# Mutating a minibinder against a DUF433 protein

Target, a DUF433 domain-containing protein from Natrialbaceae: MSTDTITLTRDADEWIAIDEATGVEARGETRTQALERLDDTVSRDDEARVVKTPETLGGKPRLEGTRIGVFTIGESIREGGQTVEEILNGYPDLSRRQVRVALEYYDDHPEAMDVIRMQRKATKYRLRSQSRAPSTEESETGA

Starting binder, 64 residues: SEELRKLYRKLERIEASVSAQILEADDKIKQGNKKAMLRKYQLMMKLDNVHVAMKAVSEAIAAQ

This is the structural model for those sequences.
């Protein structure tokens, strides 16, 4: 990080600090506050986030840096009655902040979660139907 | 079953709603709103998930 450019501009009653190398910006009531918030934002590598990328979980919401879906965590707690502590015990690489962020997303996006739930329900119906009918007949003749 | 057909009808309504929101985002993009490009991308991923769910329900109906 030899030569970085930070731009400070004024927008009405606040200051905007922009890290030109990253495009990240932050705001504050004073120049110092904006710069401090910018530094905090650029330096935070461990902040929990929900992301959607097409190649992972088919674009379903997941915790950044993991293959763990938001629906899995949210459904386990909100519908399954598990506690945050039980989730953390089952997923030792997750932080409490990551679990909280996933729950917030789950609660804030009920329609997207409902679509996932409907897909899982339909898959269960299909698998139960196929397992009963073809397995019984083919198993008897195949043996 | 009647439950699976109810699920499919619900998904059809969601598909229509998400499709309409994509068209609205397209109009905003044409008006120069660059933030609407990110919104459109997110809506397209949601629409893909809706289509995957519709396929799963359709396959479950066909398996009966």
């Amino acid at each position: 990080m030899s030569t970085d450019t930070i731009t400070l501009t004024r927008d009405a009653d606040e200051w905007i600090a922009i890290d030109e190398a990253t495009g990240v910006e932050a705001r504050g009531e004073t120049r110092t506050q904006a710069l401090e918030r910018l530094d905090d934002t650029v330096s935070r590598d461990d902040e929990a986030r929900v992301v959607k990328t097409p190649e992972t979980l088919g674009g379903k919401p997941r915790l950044e840096g993991t293959r763990i879906g938001v629906f899995t965590i949210g459904e386990s707690i909100r519908e399954g009655g598990q506690t945050v502590e039980e989730i953390l015990n089952g997923y030792p690489d997750l932080s409490r902040r990551q679990v909280r962020v996933a729950l917030e997303y789950y609660d804030d996006h009920p329609e997207a979660m409902d679509v996932i739930r409907m897909q899982r329900k339909a898959t269960k119906y299909r698998l139960r139907s196929q397992s009963r009918a073809p397995s019984t007949e083919e198993s008897e003749t195949g043996a | 079953s009647e439950e699976l057909r109810k699920l499919y009808r619900k998904l059809e309504r969601i598909e229509a709603s998400v499709s309409a929101q994509i068209l609205e985002a397209d109009d905003k993009i044409k008006q120069g709103n660059k933030k609407a490009m990110l919104r459109k991308y997110q809506l397209m991923m949601k629409l893909d998930n809706v289509h995957v769910a519709m396929k799963a329900v359709s396959e479950a109906i066909a398996a009966q």

The binder's two helices meet a helical stretch of the target, from Glu111 to Ser129, and a loop region around target Lys52 and Pro54. All structures and effects on binding here are computed judgments of a modelled interface, not measurements. Each variant is compared with the parent, the best design so far.

## A60Y

Binder Ala60, late in helix 2, rests against target Ala122. What happens with tyrosine there?

Prediction: The variant ranks far worse. No reliable binding pose emerges, suggesting that the ring needs more room than this contact offers.

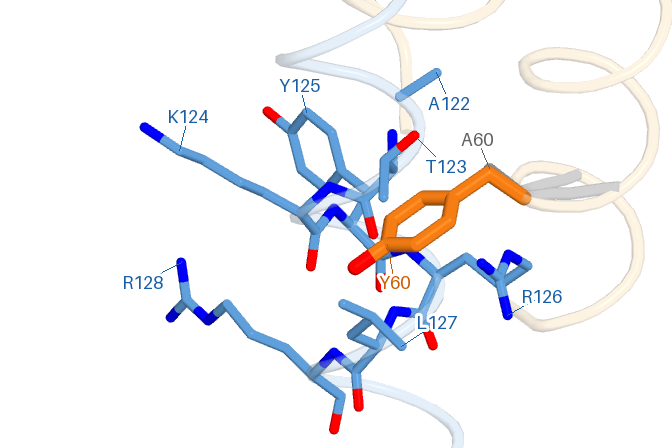
A60Y superimposed on the parent's pose near target Ala122 and Arg126, with the old side chain gray, the new one orange and target residues blue. Each close-up shows one of several predicted models, with close polar atoms joined by dashes; some don't hold up in repeat predictions, and the text doesn't count them.

## K46E

Binder Lys46, in helix 2, forms a salt bridge with target Glu111. What does reversing its charge do?

Prediction: Predicted affinity increases, and K46E joins the parent. Glu46 gives up the bridge and packs against target Ala112. A negative charge may be more comfortable near target Lys52.

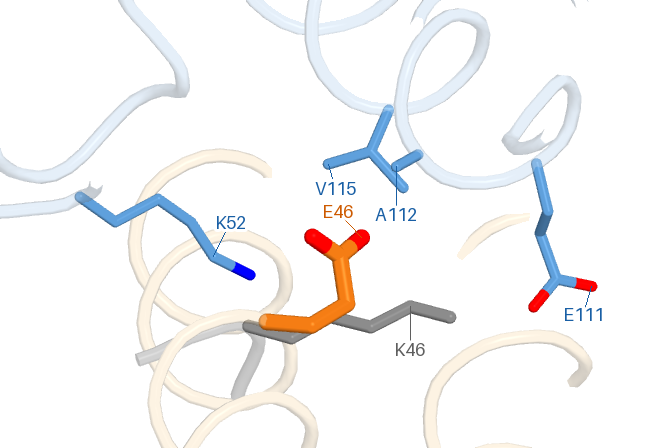
K46E with target Lys52, Glu111 and Ala112.

## V18E and A60V

Binder Val18, in helix 1, grazes target Glu111, while Ala60 meets target Ala122. How do glutamate and valine fare, respectively?

Prediction: The pair ranks much worse and cannot be placed with confidence. Charge repulsion at position 18 or crowding at 60 could be responsible.

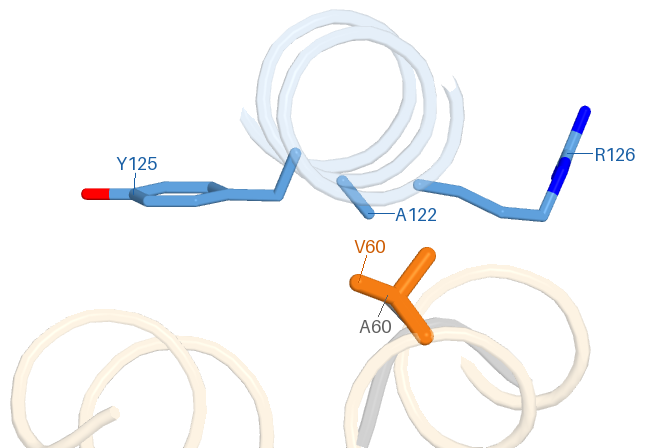
A60V overlaid on the parent's pose, with target Ala122, Tyr125 and Arg126.

## E3Y

Early in helix 1, binder Glu3 makes a salt bridge to target Lys121 and both hydrogen-bonds to and packs against target Tyr125. What if it becomes tyrosine?

Prediction: The mutation is predicted to be harmless, but the parent stays. Tyr3 keeps only the Tyr125 packing, and binder Leu7 loses touch with target Lys121. Ring contact may offset these losses.

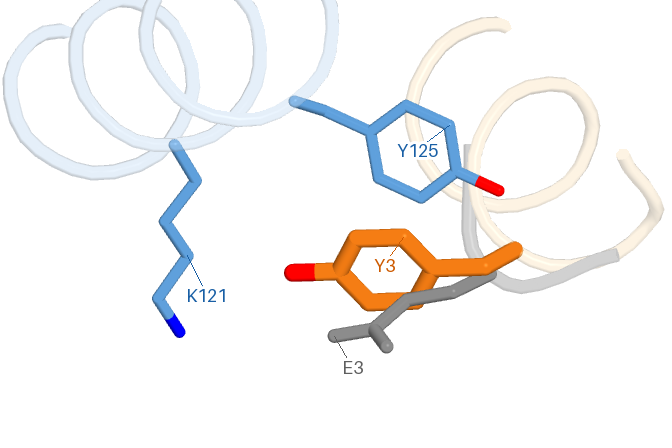
E3Y with target Lys121 and Tyr125.

## M45I

Binder Met45, in helix 2, lies against target Lys52 and Pro54. How does branched isoleucine compare?

Prediction: M45I is predicted to stabilize the complex and is kept. Ile45 retains both contacts and adds target Gly59. Binder Glu46 now forms a salt bridge with target Lys52, and binder Asn49 hydrogen-bonds to the Gly59 backbone. The shorter side chain probably lets the loop settle closer.

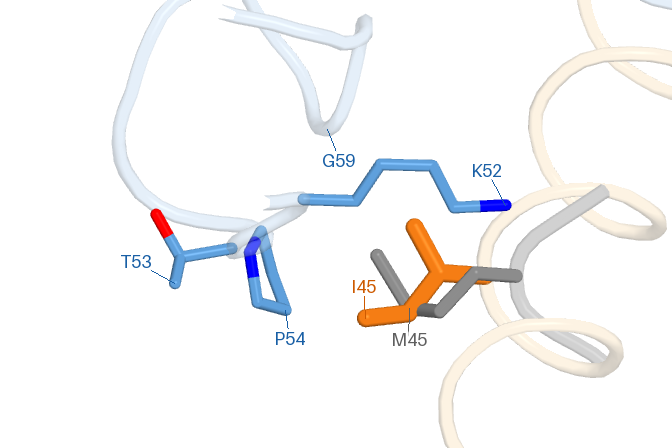
M45I with target Lys52, Pro54 and Gly59.

## E3R and L7V

In helix 1, binder Glu3 touches target Tyr125, and Leu7 touches target Met118 and Lys121. What follows from arginine at 3 and valine at 7?

Prediction: Predicted affinity decreases sharply. Arg3 has no lasting target contact, and Val7 reaches only Met118. Repulsion from Lys121 and reduced packing are both plausible causes.

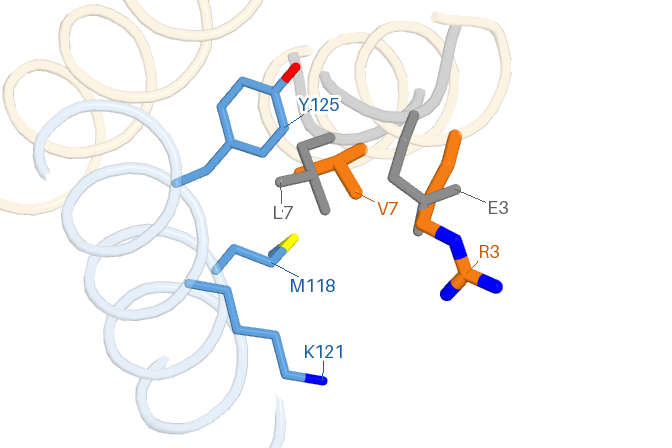
E3R and L7V with target Met118, Lys121 and Tyr125.

## A56F

Binder Ala56, in helix 2, just brushes target Gln119 and Ala122. What does a phenyl ring change?

Prediction: The ranking is about level, so Ala56 remains. Phe56 packs against Gln119, and binder Glu59 gains a salt bridge with target Arg126. There seems to be room here, though the added contacts bring no clear gain.

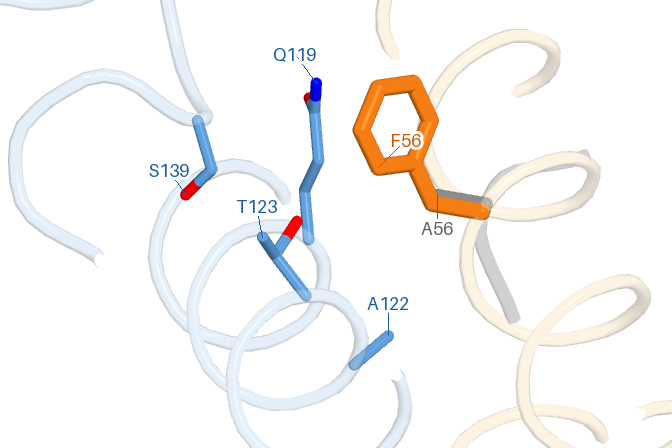
A56F with target Gln119 and Ala122.

## N49D and A60M

Binder Asn49 hydrogen-bonds to the backbone of target Gly59, and Ala60 sits against target Ala122. How does the binder respond to aspartate and methionine, respectively?

Prediction: Together they are predicted to be very harmful, leaving no dependable pose. Aspartate lacks asparagine's hydrogen-bond donor and methionine adds bulk, so either could be at fault.

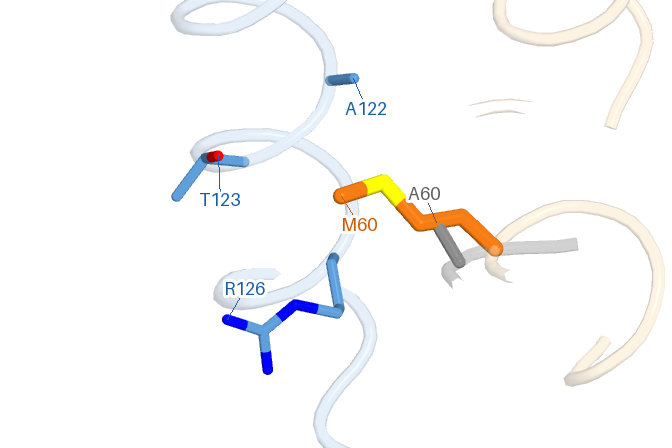
A60M with target Ala122, Thr123 and Arg126.

## L11Y

Binder Leu11, in helix 1, packs against target Val115 and Met118. What is the effect of tyrosine?

Prediction: L11Y ranks far below the parent, with no trustworthy pose. A larger ring with a polar tip probably fits this hydrophobic patch poorly.

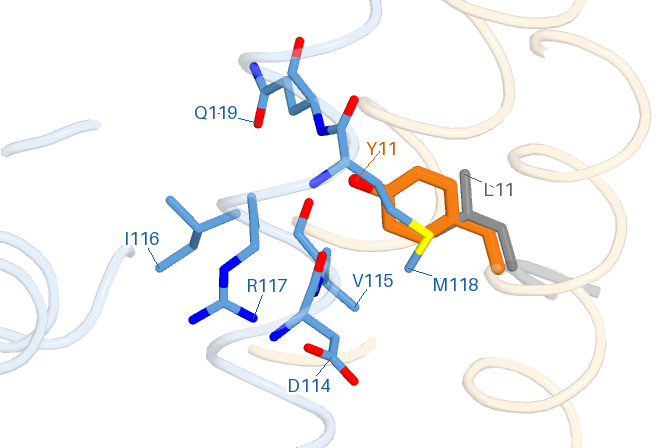
L11Y overlaid on the parent's pose, with target Val115 and Met118.

## E46L

Binder Glu46 pairs with target Lys52 and touches target Ala112. What if leucine takes its place?

Prediction: This is predicted to destabilize the complex greatly. Leu46 still meets Ala112, but the salt bridge disappears, as does the hydrogen bond from binder Asn49 to target Gly59. The negative charge appears to help hold the loop.

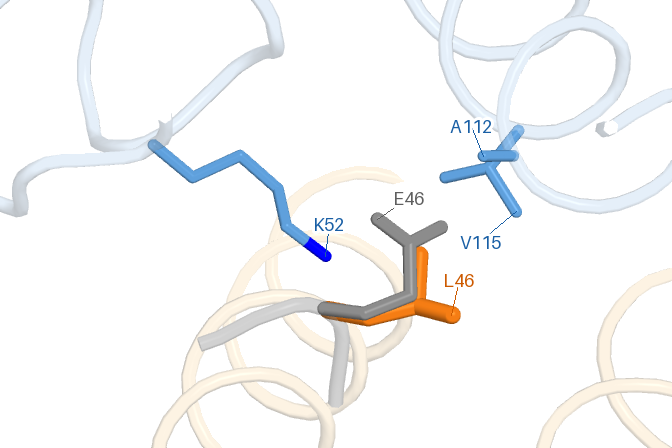
E46L with target Lys52, Ala112 and Val115.

## L4K and V52T

Binder Leu4, in helix 1, leans on target Tyr125, while binder Val52, in helix 2, skims target Gln119. How do lysine at 4 and threonine at 52 perform?

Prediction: The variant ranks worse. Both positions keep their partners, so the contacts explain neither the drop nor which mutation causes it.

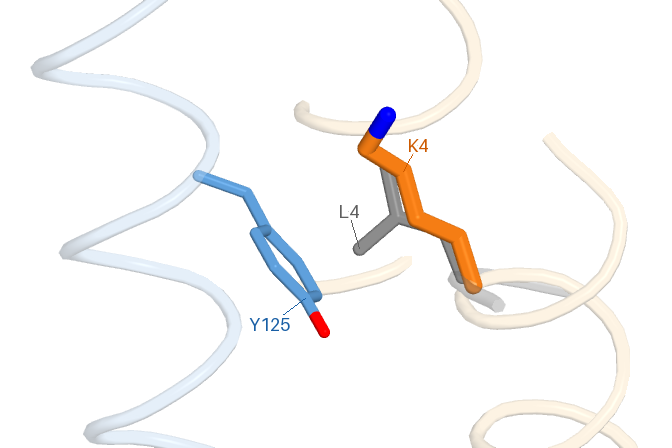
L4K with target Tyr125.

## N49S

Binder Asn49 reaches the backbone of target Gly59. What happens with serine, another polar residue?

Prediction: Predicted affinity decreases. Ser49 loses the hydrogen bond and only grazes target Val115, and the bridge from binder Glu46 to target Lys52 also goes. Serine is probably too short, and the two polar links seem to support each other.

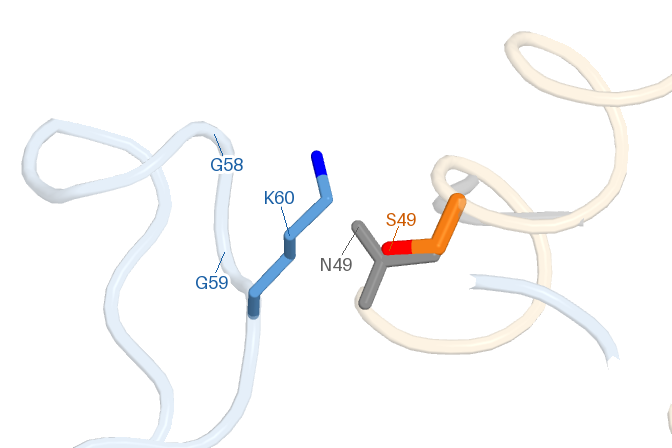
N49S with target Gly58, Gly59 and Lys60.

## A53R

Binder Ala53, in helix 2, packs against target Gln119. What does arginine do here?

Prediction: A53R is predicted to be severely harmful, and no credible pose is found. The helices probably approach too closely for a long, charged side chain.

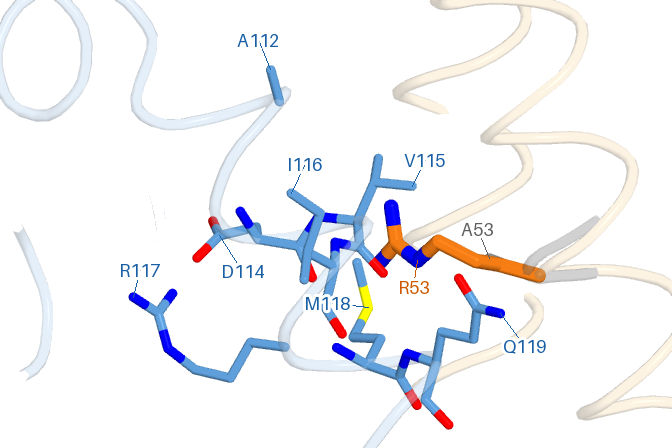
A53R superimposed on the parent's pose, with target Val115, Met118 and Gln119.

## V52T and A53Q

Binder Val52 lightly touches target Gln119, and Ala53 lies against it. How do threonine and glutamine, respectively, compare?

Prediction: The variant ranks far worse, and its placement is uncertain. Crowding at 53 would agree with A53R, although V52T may contribute.

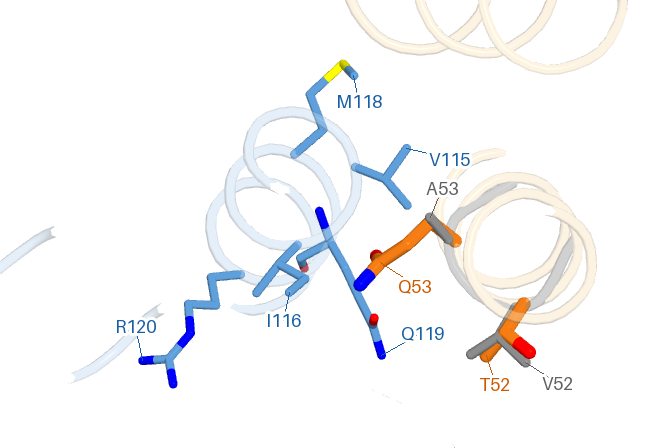
V52T and A53Q overlaid on the parent's pose, with target Val115 and Gln119.

## I14R and A56G

Binder Ile14, in helix 1, contacts target Val115, while Ala56 brushes target Gln119 and Ala122. What comes of arginine at 14 and glycine at 56?

Prediction: Predicted affinity decreases steeply. Arg14 trades Val115 for a salt bridge with target Glu111, and Gly56 grazes target Ala122 and Arg126. Binder Lys10 loses its bridge to target Asp114, and binder Ala60 leaves Ala122. Lost hydrophobic packing or a helix loosened by glycine could explain the result.

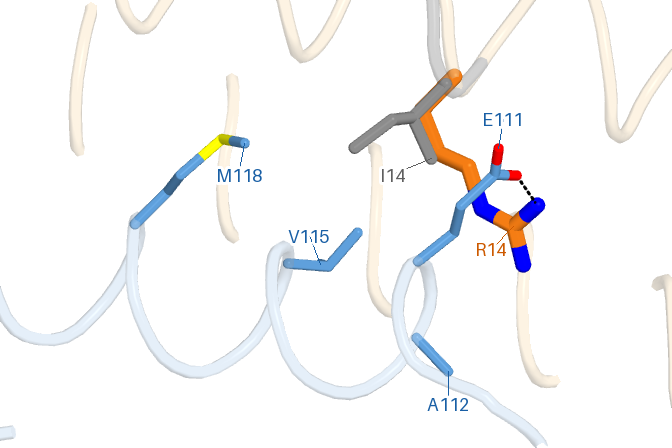
I14R with target Glu111, Val115 and Met118.

## E3N and A53Q

Binder Glu3 touches target Tyr125, and Ala53 touches target Gln119. What if they become asparagine and glutamine, respectively?

Prediction: The pair is predicted to destabilize the complex strongly, with no convincing pose. A53Q is the likelier cause, since every enlargement at 53 has fared this way, but it is not tested alone.

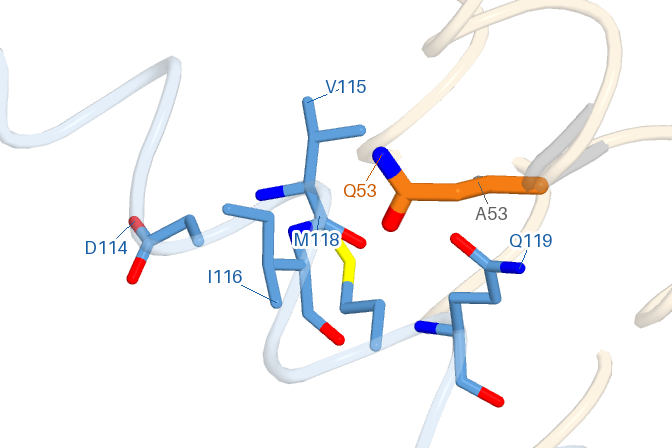
A53Q superimposed on the parent's pose, with target Val115, Met118 and Gln119.

## L7M and D48N

Binder Leu7 packs against target Met118 and Lys121, while Asp48, in helix 2, has no consistent target contact. How do methionine at 7 and asparagine at 48 fare?

Prediction: The pair is predicted to be helpful, and both enter the parent. Met7 keeps the same partners, and Asn48 just reaches target Gly58. Flexible packing or the removal of a charge may help, but their effects cannot be separated.

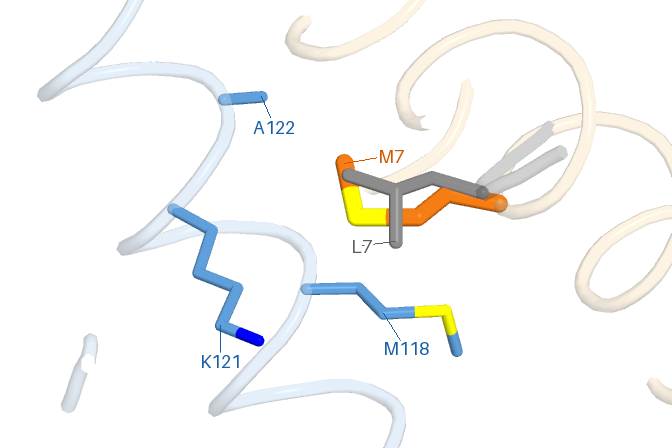
L7M with target Met118, Lys121 and Ala122.

## K10T

Binder Lys10, in helix 1, forms a salt bridge with target Asp114 and rests on target Met118. What does threonine change?

Prediction: K10T is predicted to be harmless but no improvement, so lysine stays. Thr10 keeps Met118 and loses the bridge, suggesting that this charge pair adds little.

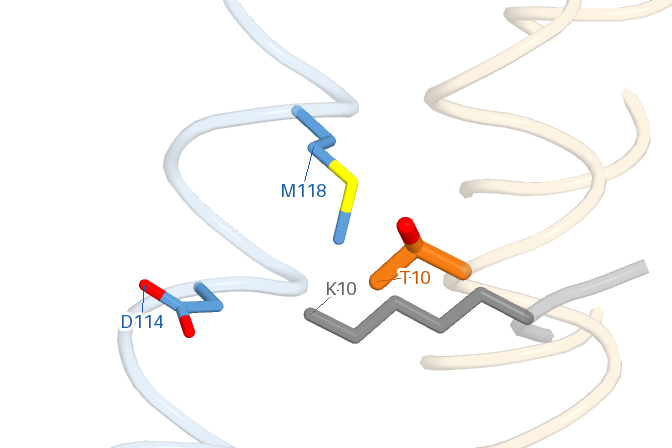
K10T with target Asp114 and Met118.

## What this target wants from a binder

The best design carries L7M, M45I, K46E and D48N. It ranks far better than the start, with a confidently predicted interface.

Final binder: SEELRKMYRKLERIEASVSAQILEADDKIKQGNKKAMLRKYQLMIELNNVHVAMKAVSEAIAAQ

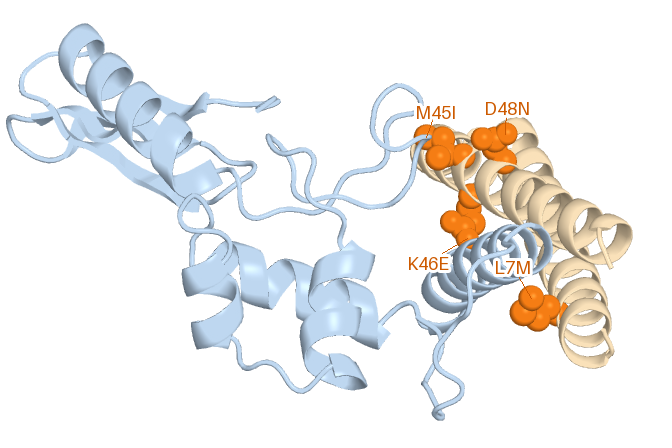
The final complex, with the target pale blue, the binder pale orange and the mutated side chains as orange spheres.

At the target's loop, the predictions favor binder Ile45 for packing, a negative Glu46 facing target Lys52, and Asn49 to reach the backbone of target Gly59. Leucine at 46 or serine at 49 costs both polar links.

Along the target's helical stretch, they favor nonpolar side chains at binder positions 7, 11 and 14, covering target Val115 and Met118, and small alanines at 53 and 60, opposite target Gln119 and Ala122. The evidence for 7 and 14 comes only from paired mutations. Binder Val50 and Val57 also pack here but are untested.

Binder positions 3, 10 and 56 each tolerate a substitution, and extra salt bridges do not reliably raise predicted affinity. Above all, the predictions favor preserving the two loop links and avoiding added bulk at binder positions 11, 53 and 60.